# Tuning a nanobody against a DUF2969 protein

The target is a DUF2969 domain-containing protein.

Target sequence: MSKKDKKIEIQILDAQVTVNGTKVDGYQLVIGKKIVGQIAELDSKFAVIKGEQVSGFYKNLDQAMGNIIEEYNLNR

Starting nanobody, numbered sequentially rather than by an antibody scheme: QGQLVESGGGLVQPGGSLRLSCADAGSTSGILMMAWYRQAPGKERELVARILSDGDIGYADFVKGRFTISRDNAKSTLYLQMNSLKPEDTAMYYCARFVGNGRSATLYWGQGTRVTVSA

All structures and outcomes here come from comparing computed models, not from measurements.

## The three CDR loops

Problem 1: What is the expected affinity change for M33F+G100I+S104T?

Solution: An increase, so this becomes the baseline, the design the next step builds on. Binder Ile100 reaches target Asp62 and Met65, where glycine had no stable contact. Binder Phe33 keeps target Glu70 and trades Ile69 for Gly66, while binder Thr104 stays peripheral. Added nonpolar surface may outweigh the contacts lost elsewhere, but no single mutation can claim the credit.

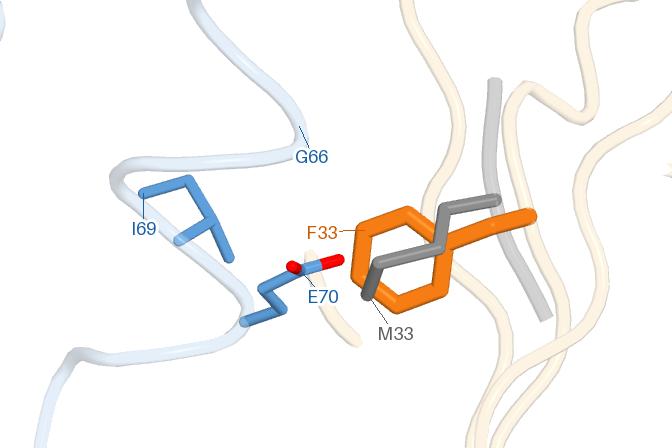
M33F beside target Gly66, Ile69 and Glu70, with the old side chain gray, the new one orange and target residues blue. Dashes in these pictures mark polar contacts in a single prediction; some don't hold up in repeat predictions, and the text doesn't count them.

Problem 2: Does F98L leave predicted binding better or worse than the baseline?

Solution: Better, and it is kept. Leucine rests against target Ile69, as phenylalanine did. Nearby, binder Ile100 leaves target Asp62 and gains Ile12, and binder Thr104 hydrogen-bonds to target Gln11. The smaller side chain may let CDR3 settle against the target strand.

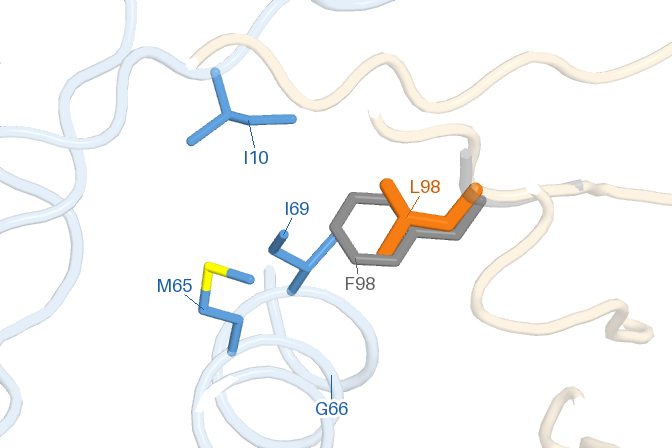
F98L among target Ile10, Met65, Gly66 and Ile69.

Problem 3: What does F33L+R50Y+A105G do to predicted affinity?

Solution: It reduces it sharply, so the baseline stays. No reliable bound arrangement emerges, leaving no new contacts to inspect. Losing binder Arg50's salt bridge to target Glu70 is one plausible cost, but the mutations cannot be judged separately.

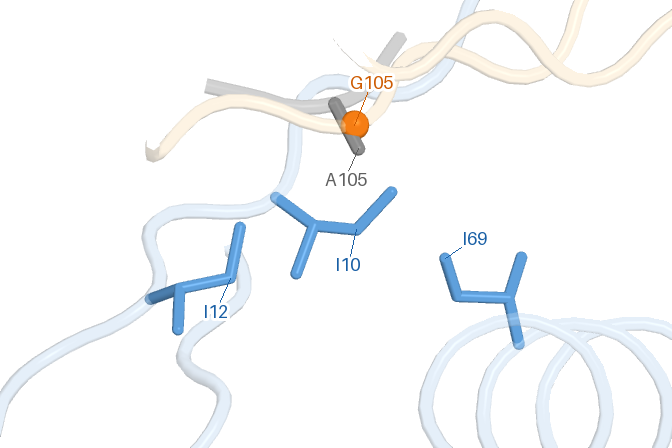
A105G, with target Ile10, Ile12 and Ile69.

Problem 4: What is the verdict on L32I: tighter, looser or the same predicted binding?

Solution: Tighter, and it joins the baseline. Both isomers lie against target Asp62, and binder Thr104 gains contact with target Glu9. Isoleucine's branching near the backbone may suit CDR1, though the contacts explain little.

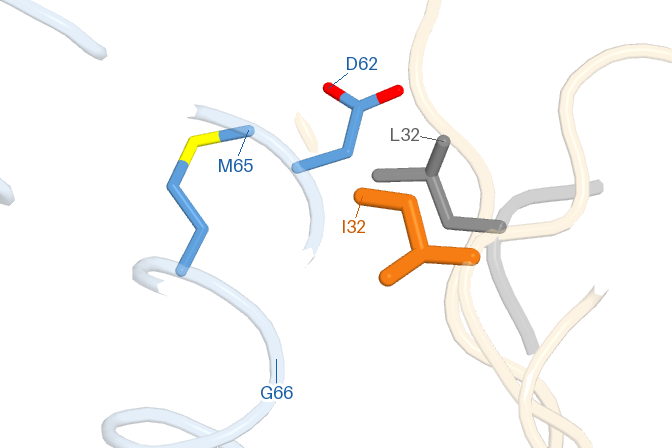
L32I beside target Asp62, Met65 and Gly66.

Problem 5: True or false: relative to the baseline, I32K is predicted to favor binding.

Solution: False; it is predicted to disfavor binding and is dropped. Lysine adds a salt bridge to target Asp62, but binder Ile100 and Thr104 lose their packing with target Ile12 and Glu9, respectively. The ion pair may not repay the cost of pulling both charges from water.

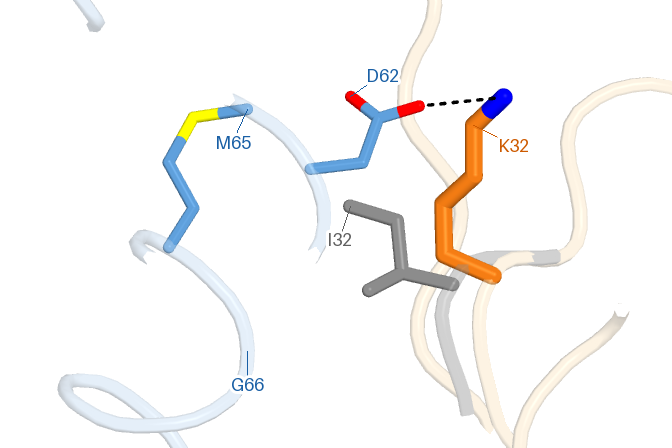
I32K beside target Asp62, Met65 and Gly66.

## Where the target's strand meets its helix

Problem 6: What affinity change is expected from A105W?

Solution: A large decrease, so alanine stays. Tryptophan keeps the backbone hydrogen bond to target Ile10 and reaches Ile12, Asp62, Met65 and Ile69. However, binder Ile100 loses target Ile12, suggesting that the bulky ring crowds its neighbors.

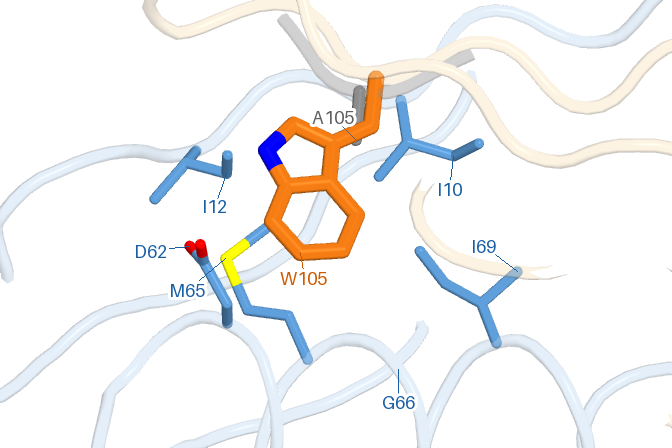
A105W among target Ile10, Ile12, Asp62, Met65 and Ile69.

Problem 7: Is modelled binding better or worse with F33Y?

Solution: Much worse, and phenylalanine remains. Either ring touches target Gly66 and Glu70, but with tyrosine, binder Leu107 and Trp109 lose target Leu74. The hydroxyl gains no hydrogen bond to the target, so it may be costly to accommodate.

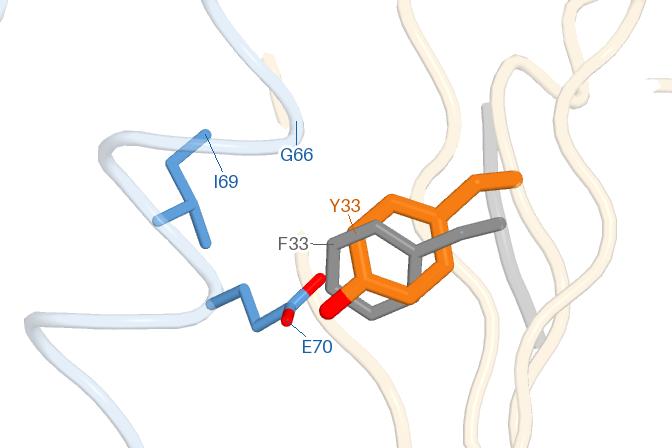
F33Y beside target Gly66, Ile69 and Glu70.

Problem 8: A basic question: what does A105L do to computed affinity?

Solution: It raises it, and the mutation is carried forward. Leucine preserves alanine's backbone bond to target Ile10 and adds side-chain contact with Ile10, Ile12, Leu29 and Met65. It appears to fill a hydrophobic pocket that alanine leaves empty and tryptophan overfills.

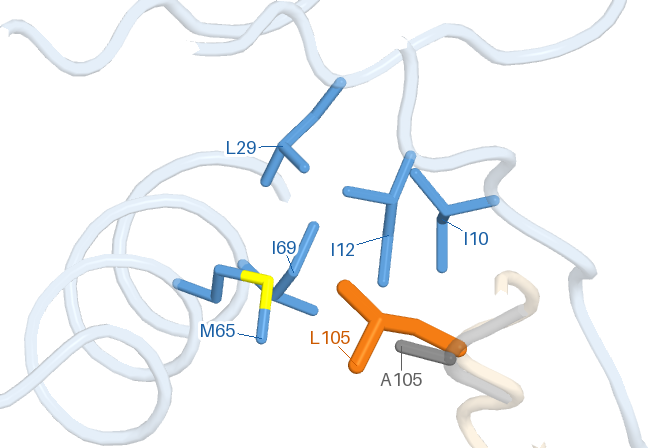
A105L among target Ile10, Ile12, Leu29, Met65 and Ile69.

Problem 9: Tighter, looser or the same: what is predicted for T104M?

Solution: About the same, so threonine stays. Methionine gives up the hydrogen bond to target Gln11 and leans on Glu9 instead. Even with new framework contacts to target Leu74 and Asn75, the trade appears even.

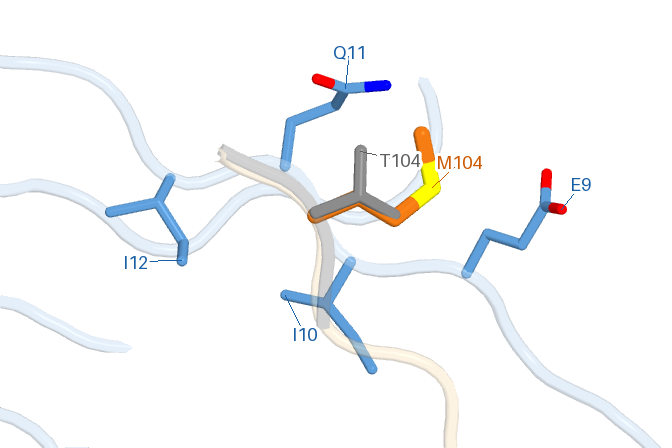
T104M along target Glu9, Ile10, Gln11 and Ile12.

Problem 10: True or false: L105K would favor binding in the model.

Solution: False; it strongly disfavors modelled binding and is discarded. The backbone bond survives, but side-chain packing with target Ile10 and Leu29 disappears. Lysine probably pays heavily for bringing a charge into nonpolar surroundings.

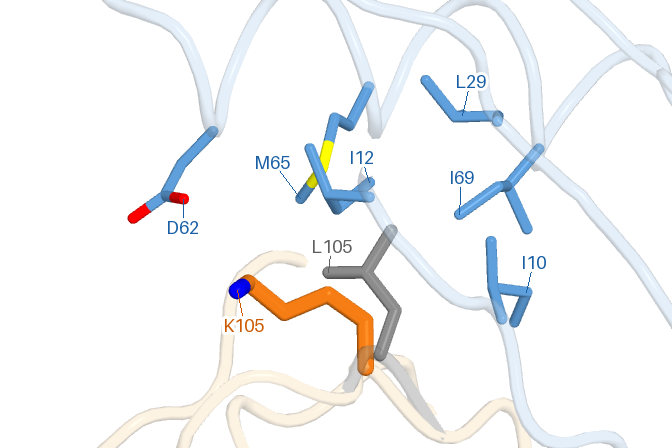
L105K among target Ile10, Ile12, Leu29 and Met65.

Problem 11: How is affinity expected to change with L52T+L105V+L107W?

Solution: It falls steeply, and the baseline holds. Binder Val105 gains target Ile69 but loses packing with Ile10 and Leu29. Binder Trp107 adds target Ile8 and Asn73, while binder Thr52 only grazes target Gln63. An underfilled pocket or an oversized tryptophan could be responsible, and this step cannot tell which.

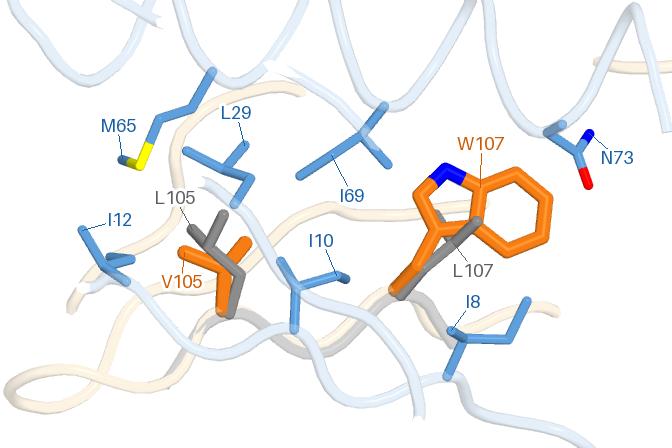
L105V+L107W among target Ile8, Ile10, Leu29, Ile69 and Asn73.

## The interface rim and the helix face

Problem 12: Does T104Q make predicted binding better or worse?

Solution: Neither; it looks about equal, and threonine is retained. Glutamine also hydrogen-bonds to target Gln11 and adds contact with Glu9. Strand side chains alternate in direction, so binder position 104 probably faces away from the pocket, which would explain its tolerance.

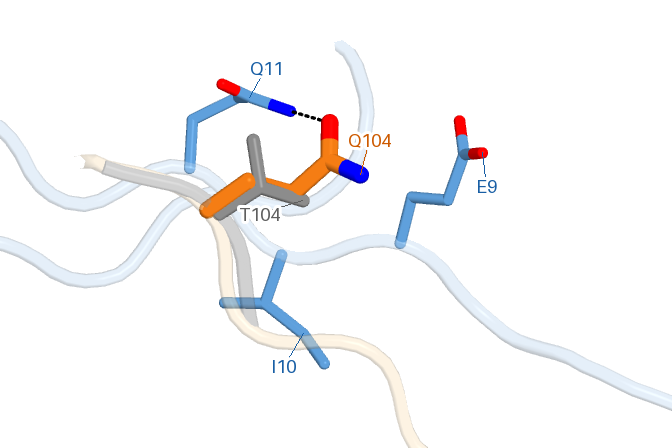
T104Q along target Glu9, Ile10 and Gln11.

Problem 13: What does L52T alone do to predicted affinity?

Solution: It leaves it essentially alone and is not adopted. Leucine only brushes target Gln63, and threonine has no lasting contact. This suggests that the loss in step 11 comes from the CDR3 mutations.

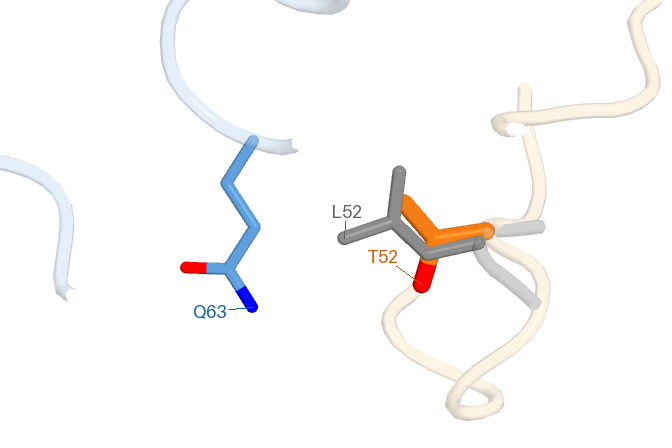
L52T near target Gln63.

Problem 14: What is the computed verdict on F33Q+I100N+Y108E: tighter, looser or the same?

Solution: Looser, so none is kept. Binder Gln33 and Asn100 exchange packing for hydrogen bonds to target Glu70 and Asp62, respectively, and binder Glu108 largely lets go of target Lys7. Binder Arg103 also loses its salt bridge to target Asp14. Taken together, the new polar contacts seem a poor substitute for the old packing.

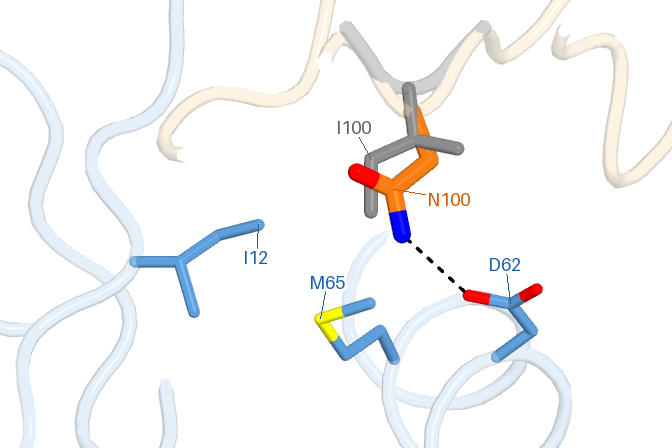
I100N near target Ile12, Asp62 and Met65.

Problem 15: True or false: with Leu105 now in the baseline, I32K is expected to favor binding.

Solution: False; predicted binding is far weaker, and isoleucine stays. The salt bridge to target Asp62 forms again, and binder Phe33 and Leu107 even gain contacts. These changes do not explain the loss, though the cost of desolvating lysine might.

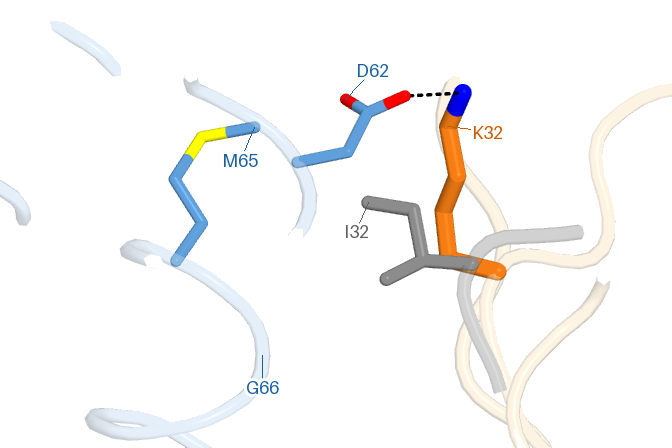
I32K with target Asp62, Met65 and Gly66.

Problem 16: What is the expected affinity change for L52E?

Solution: None to speak of, so the baseline is unchanged. Glutamate, like leucine, hardly reaches target Gln63. Binder position 52 seems exposed enough to accept even a charge.

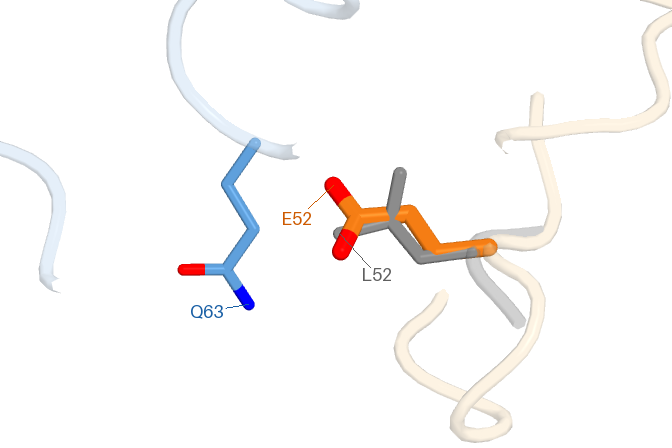
L52E near target Gln63.

Problem 17: Does I32H leave modelled binding better or worse?

Solution: Far worse, and it is set aside. Histidine keeps contact with target Asp62 and hydrogen-bonds to its backbone, while new contacts appear at target Asp5. But binder Ile100 loses target Ile12, and binder Leu105 loses target Leu29. The ring may shift the nanobody enough to disturb the pocket.

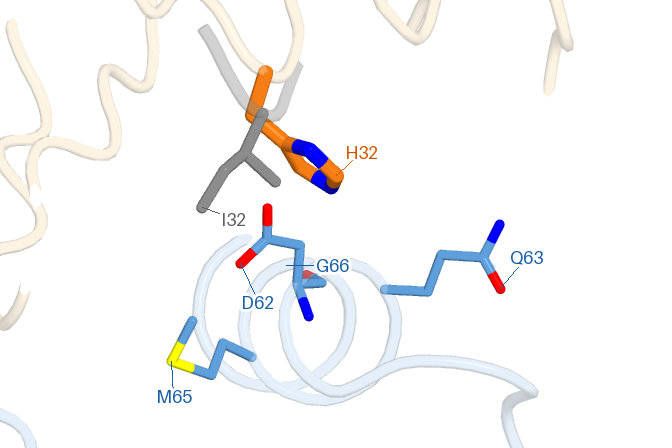
I32H beside target Asp62, Gln63, Met65 and Gly66.

Problem 18: What does T106S do to computed affinity?

Solution: It leaves it about level, and threonine stays. Serine loosens the contact with target Lys7, while binder Leu107 regains target Leu74. Threonine's extra methyl group appears to contribute little.

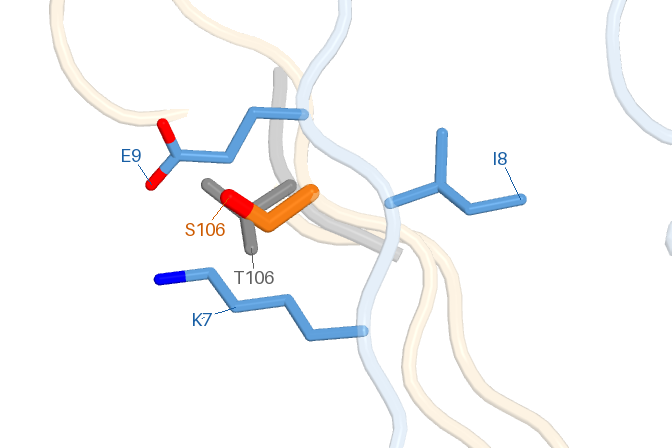
T106S along target Lys7, Ile8 and Glu9.

## The whole interface

The best design carries L32I+M33F+F98L+G100I+S104T+A105L, collected in steps 1, 2, 4 and 8. It is predicted to bind far better than the starting nanobody, with a confidently modelled interface.

Final sequence: QGQLVESGGGLVQPGGSLRLSCADAGSTSGIIFMAWYRQAPGKERELVARILSDGDIGYADFVKGRFTISRDNAKSTLYLQMNSLKPEDTAMYYCARLVINGRTLTLYWGQGTRVTVSA

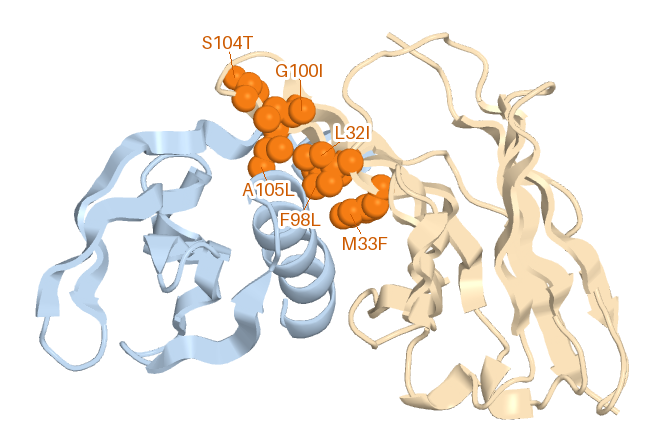
The final complex, with the target pale blue, the binder pale orange and side chains that differ from the start as orange spheres.

The predictions favor a binder that pairs with the target's strand while covering the neighboring helix. Binder Arg103, Leu105, Leu107 and Trp109 make backbone hydrogen bonds to target Ile12, Ile10, Ile8 and Lys6, respectively. Salt bridges join binder Arg50 to target Glu70 and binder Arg103 to target Asp14, though neither is tested alone.

Within that frame, the models prefer well-fitted nonpolar side chains on the binder: leucine at 105 for the pocket, and isoleucine at 32, phenylalanine at 33 and leucine at 98 against the helix. Isoleucine at 100 fits the pattern, but its support comes only from combined mutations. Binder positions 52, 104 and 106 tolerate the single substitutions tried.

The predictions argue against tryptophan or lysine at binder position 105, lysine or histidine at 32, and tyrosine at 33. At these sites they favor a snug hydrophobic fit over extra bulk or an added polar group, even one that finds a partner.